Nanobody design against a rhodanese domain-containing protein

The target is a rhodanese domain-containing protein from a Marinimicrobia bacterium.

Target sequence: MFKKKAYFKCISITEAKAVIKSKNAAFVDIRDESSFSNSHIPNAIHLTKNNMDSFLKNKNKYDHLIVYCYHGILSRDAAEFFIKQGFKNVYSLNGGFSEYAQTQTELQRNNEAKEIL

Starting nanobody, numbered sequentially along the chain: QVQLVESGGGLVQPGGSLRLSCAASGSSSRYSAKGWYRQAPGKQRELVAHISIAGRTNYADSVKGRFTISRDNAKNTVYLQMNSLKPEDTAVYYCNERSFLGDPRGDYDSGGSGSWGQGTQVTVSS

Backbone model:
């Protein structure tokens, strides 16, 4: 029986919230150190040139990887690479951190409005 | 810092071949996309060939079937094999590296150019 060729998927923030609830799921931030240190998705693994080799050696630790960059373009290249490296389920976050941050700003404003009243 | 050094340029007759090399050092990584660009006198710099970190290649239409990009991750080197060279291929050839890791504030994700070498001259003339 032939299995389908593994491919990464491009997913929305809403879809990512569902995926992250899965066993052994993680966000992977591929942005620079300054951007990551300033703000990132909670519990995201910051992936750098310095820790990539170690990360690849531990690929069986993860069942789901949601990779994000700043705008969602470079994370597609990264996701394709991780599929070829043998990671199980790999996703690229549409809109990247920029869209995620915009969503969080909206939620924060809604919460602050409720508290003021 | 990434340091990129091109080599292998020179003067060649039409129909000839050259192999360009680009060695990377410093903070360069095999976890990056690599590319070859060229700039002829009076023209804008144009993409010639690109290889993604996953190994997917893209070529300018003008060089398809004649040029081949490849990489050797152990040597942190990218190559451009140029066959069936034409006078129109005369240009300065530049190596480029763009990592999907460490993209500063989305610069590369928004089309930023990455790191460049100093260039190597290719001249195709009889």
């Amino acid at each position: 029986m032939f299995k389908k060729k593994a491919y990464f998927k491009c997913i929305s923030i809403t879809e990512a919230k569902a995926v992250i609830k899965s066993k052994n799921a993680a966000f992977v931030d591929i942005r620079d150190e300054s951007s990551f240190s300033n703000s990132h998705i909670p519990n995201a693994i910051h992936l750098t040139k310095n820790n990539m080799d170690s990360f690849l050696k531990n690929k069986n630790k993860y069942d789901h990887l949601i990779v994000y960059c700043y705008h969602g373009i470079l994370s597609r290249d990264a996701a394709e690479f991780f599929i070829k490296q043998g990671f199980k389920n790999v996703y690229s976050l549409n809109g990247g951190f920029s869209e995620y941050a915009q969503t969080q700003t909206e939620l924060q404003r809604n919460n602050e409005a409720k508290e003021i009243l | 810092q990434v340091q990129l050094v091109e080599s292998g340029g020179g003067l060649v007759q039409p129909g000839g071949s050259l192999r360009l090399s680009c060695a990377a050092s410093g903070s360069s990584s095999r976890y990056s996309a690599k590319g070859w660009y060229r700039q002829a006198p009076g023209k804008q710099r144009e993409l010639v060939a690109h290889i993604s970190i996953a190994g997917r290649t893209n070529y300018a239409d003008s060089v398809k079937g004649r040029f081949t990009i490849s990489r050797d991750n152990a040597k942190n080197t990218v190559y451009l094999q140029m066959n069936s060279l034409k006078p129109e291929d005369t240009a300065v050839y530049y190596c480029n590296e763009r990592s999907f890791l460490g993209d500063p504030r989305g610069d590369y994700d928004s089309g930023g150019s990455g790191s460049w070498g100093q260039g190597t001259q290719v001249t195709v003339s009889s």

All structures and binding effects described here are computed predictions, not measurements.

Round 1. Incorporating Arg105→Pro in CDR3 is predicted to leave affinity about the same. The arginine only grazes target Asp32 and Tyr70, whereas proline rests against Tyr70 and makes a backbone hydrogen bond to target His71. Binder Asp103 also gains contacts, but these bring no clear benefit, and the starting design remains the current lead.

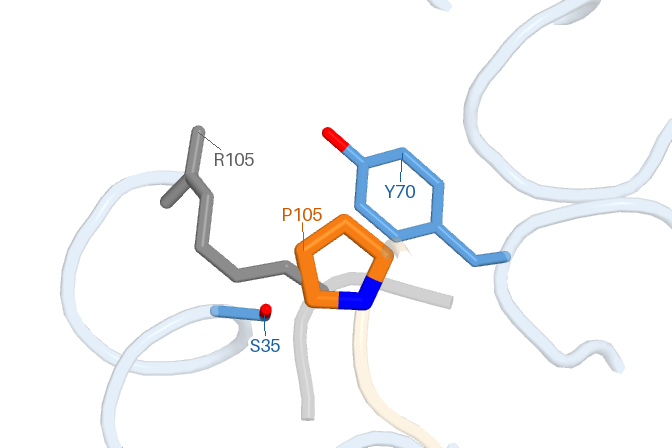
Arg105→Pro, with the old side chain in gray, the new one in orange, and target Ser35 and Tyr70 in blue. Here and below, any dashes link polar atoms that lie close in one sampled model; a bond that most other predictions lack is treated as absent in the text.

Round 2. Here's what Leu101→Met in CDR3 does to this binder: it keeps predicted affinity roughly unchanged. Like leucine, methionine lies against target Leu47, Thr48, Lys49 and Met52, though it loses Ile30. This patch seems to accept either aliphatic side chain. Leucine stays.

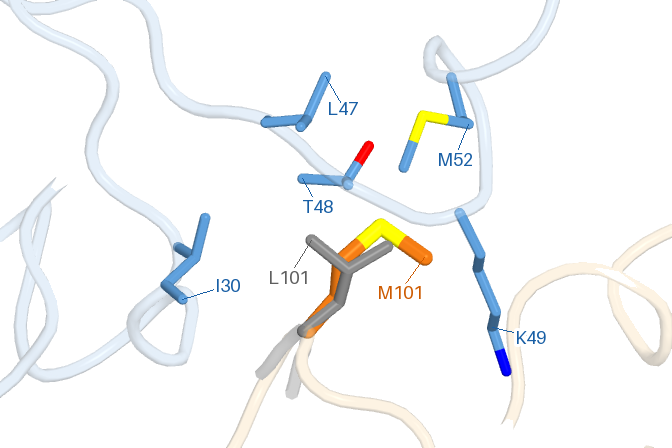
Leu101→Met beside target Ile30, Leu47, Thr48, Lys49 and Met52.

Round 3. Due to Phe100→Ile in CDR3, the modelled interaction is reinforced. Phenylalanine contacts target Ile30, Met52, Ala78 and Phe81, while the smaller isoleucine touches Leu74 and Ala78. Binder Ile53 now reaches target Asp77, so removing the ring may let CDR2 settle against that helix. This design becomes the current lead.

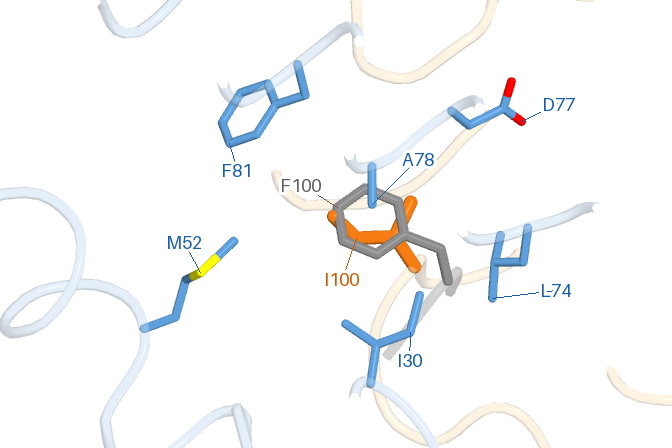
Phe100→Ile among target Ile30, Met52, Leu74, Asp77, Ala78 and Phe81.

Round 4. Incorporating Ile53→Val/Pro104→Ser is expected to boost affinity. In CDR2, valine keeps target Phe81 but gives up Asp77. In CDR3, serine is as loosely engaged as proline was. Binder Ser52 gains a hydrogen bond to target Glu80, binder Arg56 packs against that same glutamate, and binder Ile100 shifts from target Leu74 to Asp77. Neither edit can be credited alone, and both are carried forward.

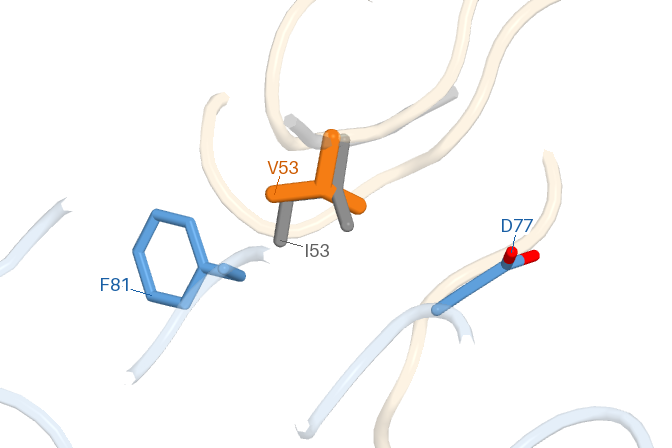
Ile53→Val beside target Asp77 and Phe81.

Round 5. Here's what Tyr108→Trp in CDR3 does: it leaves computed affinity about level. Tyrosine lies against target His71 and Ile73, while tryptophan keeps only His71. The larger ring offers no evident advantage and is not kept.

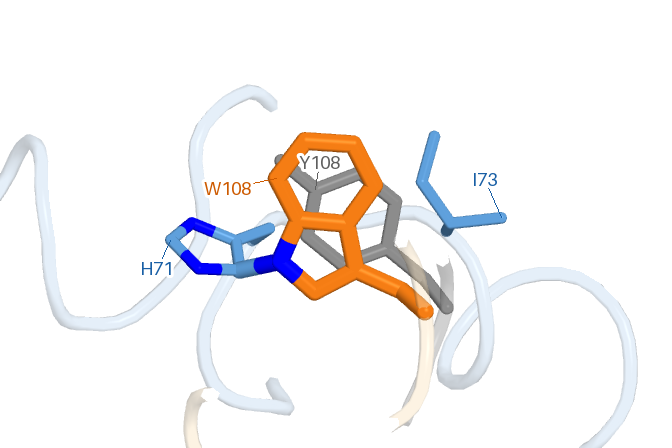
Tyr108→Trp beside target His71 and Ile73.

Round 6. Due to Arg105→Pro, now made on the current lead, the predicted interaction is strengthened. Proline gives up arginine's hydrogen bond to target Tyr70, keeps the packing against that ring and adds a backbone hydrogen bond to target His71. The same edit is neutral in round 1, so its value appears to depend on the intervening edits, perhaps the removal of the neighbouring proline at binder position 104. Pro105 is adopted.

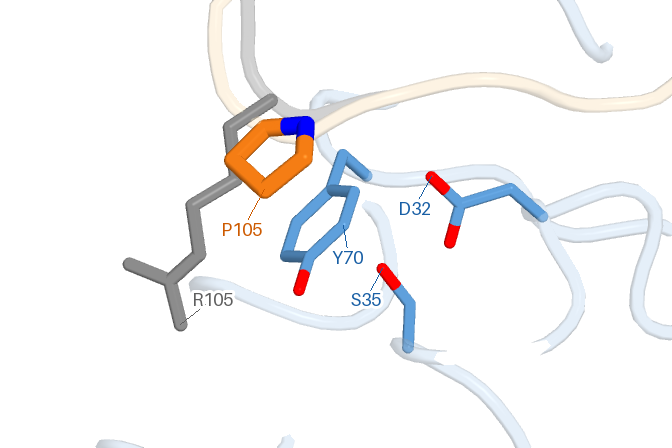
Arg105→Pro beside target Asp32, Ser35 and Tyr70.

Round 7. Incorporating Asp109→Glu in CDR3 is not expected to alter affinity appreciably. In the starting design, Asp109 hydrogen-bonds to the target backbone from His71 to Leu74, but in the current lead it has no lasting contact. Glutamate finds none either, which fits the neutral result. Aspartate stays.

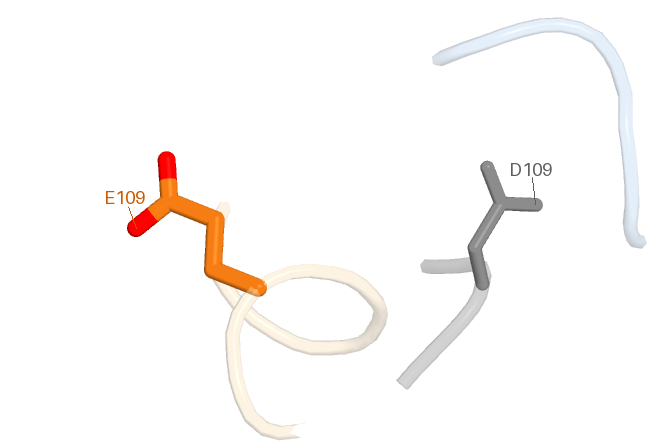
Asp109→Glu, with the old binder laid onto the new pose and no target residue near enough to draw.

Round 8. Here's what Val53→Met/Ile100→Lys does to this binder: it raises predicted affinity. Methionine keeps target Phe81, reaches Ala78 and makes a backbone hydrogen bond to Asp77. Isoleucine had touched those same residues, whereas lysine only skims target Asp32 and Lys49. Binder Ser52 and Ala54 gain hydrogen bonds to target Asp77, although CDR3 loses some contact with target Ile30 and Arg31. CDR2 plausibly takes over the surface that position 100 vacates, but the two effects cannot be separated. Both edits enter the current lead.

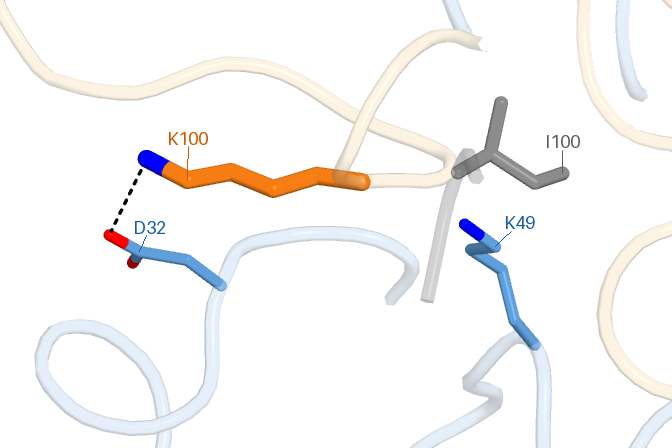
Ile100→Lys near target Asp32 and Lys49, with the old binder laid onto the new pose.

Round 9. Due to Tyr31→Gln/Tyr108→Phe, the modelled interaction is severely undermined. In CDR1, Tyr31 covers the hydrophobic target residues Met52, Leu56 and Phe81. Glutamine keeps only Phe81, though it adds a hydrogen bond to target Asp53. Phe108 loses target Ile73 and scarcely meets His71. Lost packing at either site could be responsible, and the pair is dropped.

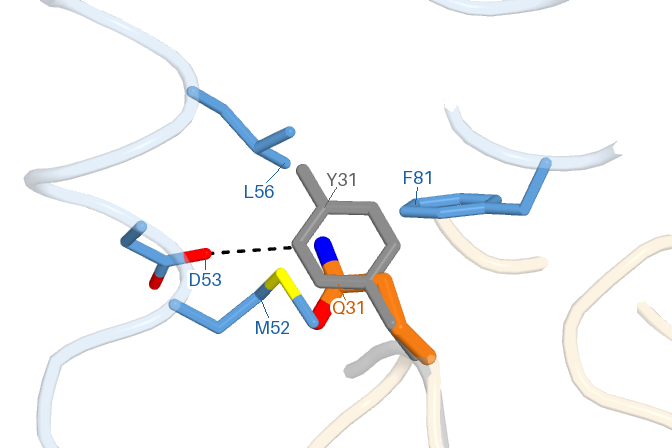
Tyr31→Gln beside target Met52, Asp53, Leu56 and Phe81.

Round 10. Incorporating Asp103→Ile in CDR3 is predicted to reduce affinity. Aspartate sits against the target loop of Cys69, Tyr70 and His71 and hydrogen-bonds to the backbone of the latter two. Isoleucine's side chain cannot make such bonds and touches target Leu74 instead, apparently a poor exchange. Aspartate is retained.

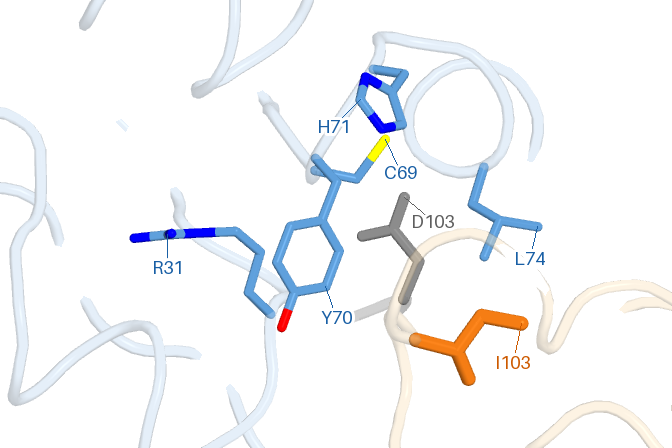
Asp103→Ile among target Arg31, Cys69, Tyr70, His71 and Leu74.

Round 11. Here's what Leu101→Phe/Tyr108→Pro does: it lowers computed affinity. Phenylalanine keeps target Thr48 and Met52 but loses Leu47 and Lys49, and proline loses tyrosine's hold on target His71 and Ile73. Binder Arg98 and Asp103 also lose hydrogen bonds to target Lys49 and His71, respectively, suggesting that one or both edits disturb CDR3 more widely. Neither is kept.

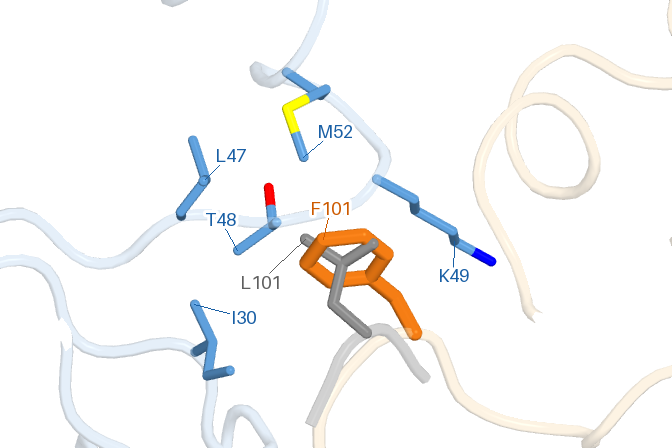
Leu101→Phe beside target Ile30, Leu47, Thr48, Lys49 and Met52.

Round 12. Due to Ser52→Ala in CDR2, the predicted interaction is greatly weakened. Removing the hydroxyl removes the hydrogen bond to target Asp77, and a new contact between binder Asp103 and target Leu74 does not compensate. So large a cost from so small an edit suggests that this bond anchors CDR2. Serine stays.

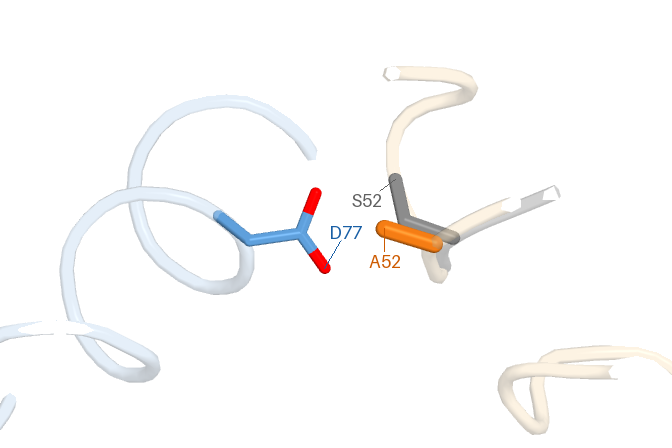
Ser52→Ala beside target Asp77.

Round 13. Incorporating Gly102→Asp/Gly106→Tyr in CDR3 is expected to reduce affinity. Asp102 touches target Ile30 and Arg31 but loses glycine's backbone-to-backbone hydrogen bond with Ile30. Gly106 only brushes target His71, and tyrosine there finds no stable partner. Binder Arg30 also loses its salt bridge to target Asp53, and binder Asp103 loosens from target Cys69 and Tyr70. The cost cannot be assigned to one edit, and both are set aside.

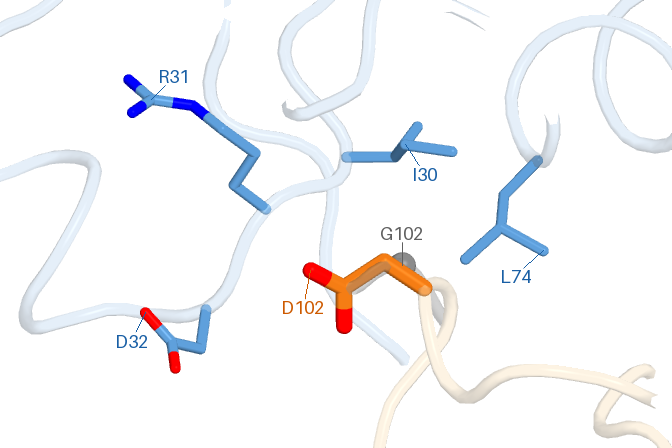
Gly102→Asp among target Ile30, Arg31, Asp32 and Leu74.

Round 14. Here's what Gly102→Leu does on its own: it lowers predicted affinity. Leucine reaches target Leu74, but the backbone bond to target Ile30 disappears again, and binder Asp103 and Tyr108 lose target His71. Both replacements fit the idea that a side chain here keeps the two backbones from pairing. Glycine remains.

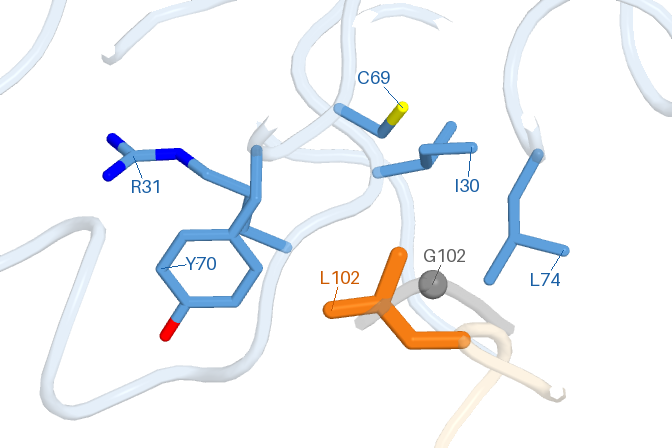
Gly102→Leu among target Ile30, Arg31, Cys69, Tyr70 and Leu74.

Round 15. Due to Tyr31→Glu in CDR1, the computed interaction is badly undermined. Glutamate still touches target Met52 and Phe81, but it loses Leu56 and puts a negative charge near target Asp53, whose salt bridge with binder Arg30 breaks. Repulsion probably contributes. Neutral glutamine also loses target Leu56 in round 9, so the ring's coverage likely matters too. Tyrosine is kept.

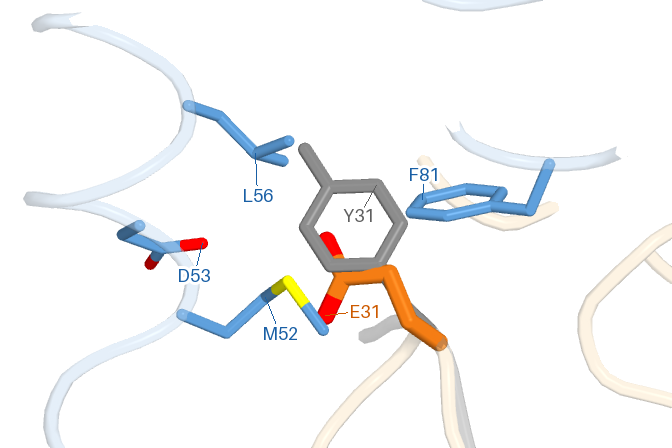
Tyr31→Glu beside target Met52, Asp53, Leu56 and Phe81.

Round 16. Incorporating Ser52→Asp/Ser99→Asp is predicted to cut affinity sharply. Asp52 replaces a hydrogen bond to target Asp77 with a like charge, and binder Met53 and Ala54 lose their backbone bonds to that residue. Position 99 in CDR3 hardly engages target Lys49 before or after. Round 12 makes position 52 the likelier cause, though Asp99 is untested alone. The current lead stands.

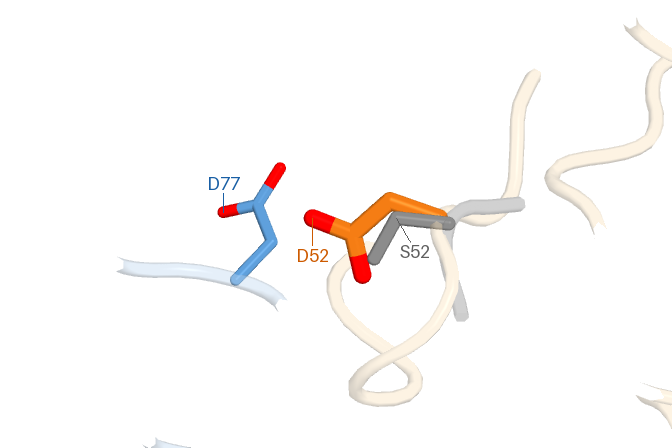
Ser52→Asp beside target Asp77.

Round 17. Here's what Ser104→Gln in CDR3 does: it leaves modelled affinity about the same. Glutamine trades serine's backbone hydrogen bond to target His71 for packing against target Arg31 and Asp32 and a bond to the Asp32 backbone. Binder Asp103 gains target Leu74, while binder Tyr108 loses target His71. Gains and losses seem to cancel, and serine stays.

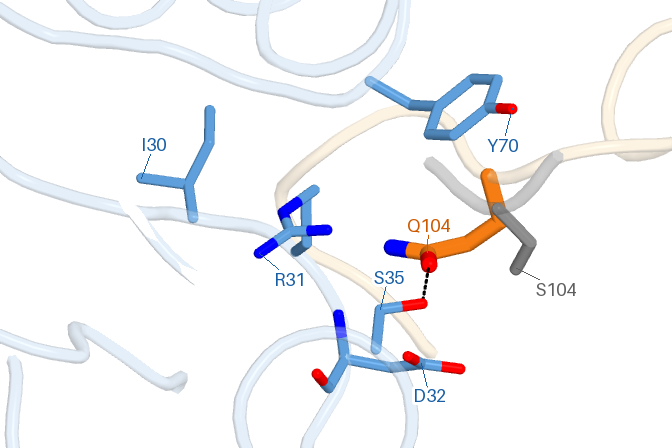
Ser104→Gln among target Ile30, Arg31, Asp32, Ser35 and Tyr70.

The best design overall comes from round 8 and differs from the start by Ile53→Met/Phe100→Lys/Pro104→Ser/Arg105→Pro. It is predicted to bind far better than the starting nanobody, and its interface is modelled with confidence.

Final sequence: QVQLVESGGGLVQPGGSLRLSCAASGSSSRYSAKGWYRQAPGKQRELVAHISMAGRTNYADSVKGRFTISRDNAKNTVYLQMNSLKPEDTAVYYCNERSKLGDSPGDYDSGGSGSWGQGTQVTVSS

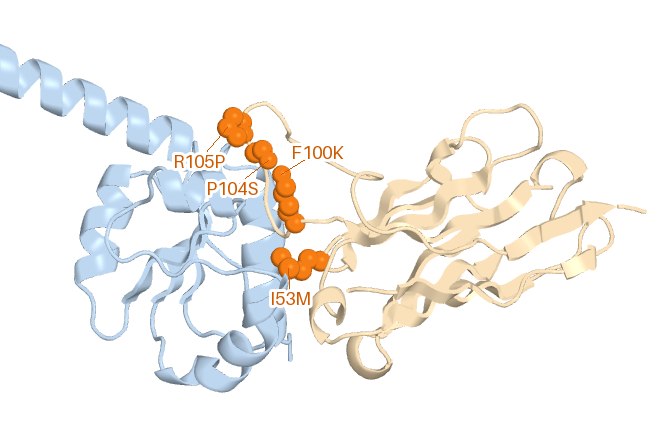
The final complex, with the target in pale blue, the binder in pale orange and the side chains that differ from the start as orange spheres.

Against this target, the predictions favor a CDR2 fitted closely to the helix bearing target Asp77, Glu80 and Phe81. Binder Ser52 supplies a small hydrogen-bond donor, Met53 and Ala54 add hydrophobic packing and backbone bonds, and Arg56 pairs with both acids. With Met53 present, binder position 100 need not be hydrophobic. In CDR1, they favor an aromatic Tyr31 over target Met52, Leu56 and Phe81, next to the salt bridge from binder Arg30 to target Asp53.

In CDR3, the favored pattern is leucine or methionine at 101, glycine at 102 for backbone pairing with target Ile30, and aspartate at 103 for the backbone of target Tyr70 and His71. Binder Pro105 helps against target Tyr70 once the earlier edits are in place, and tyrosine or tryptophan serves at 108. Binder positions 104 and 109 tolerate glutamine and glutamate, respectively. The predictions argue against placing acidic side chains beside target Asp53 or Asp77, removing the binder's hydrogen-bonding groups at 52 or 103, and adding bulk at 102.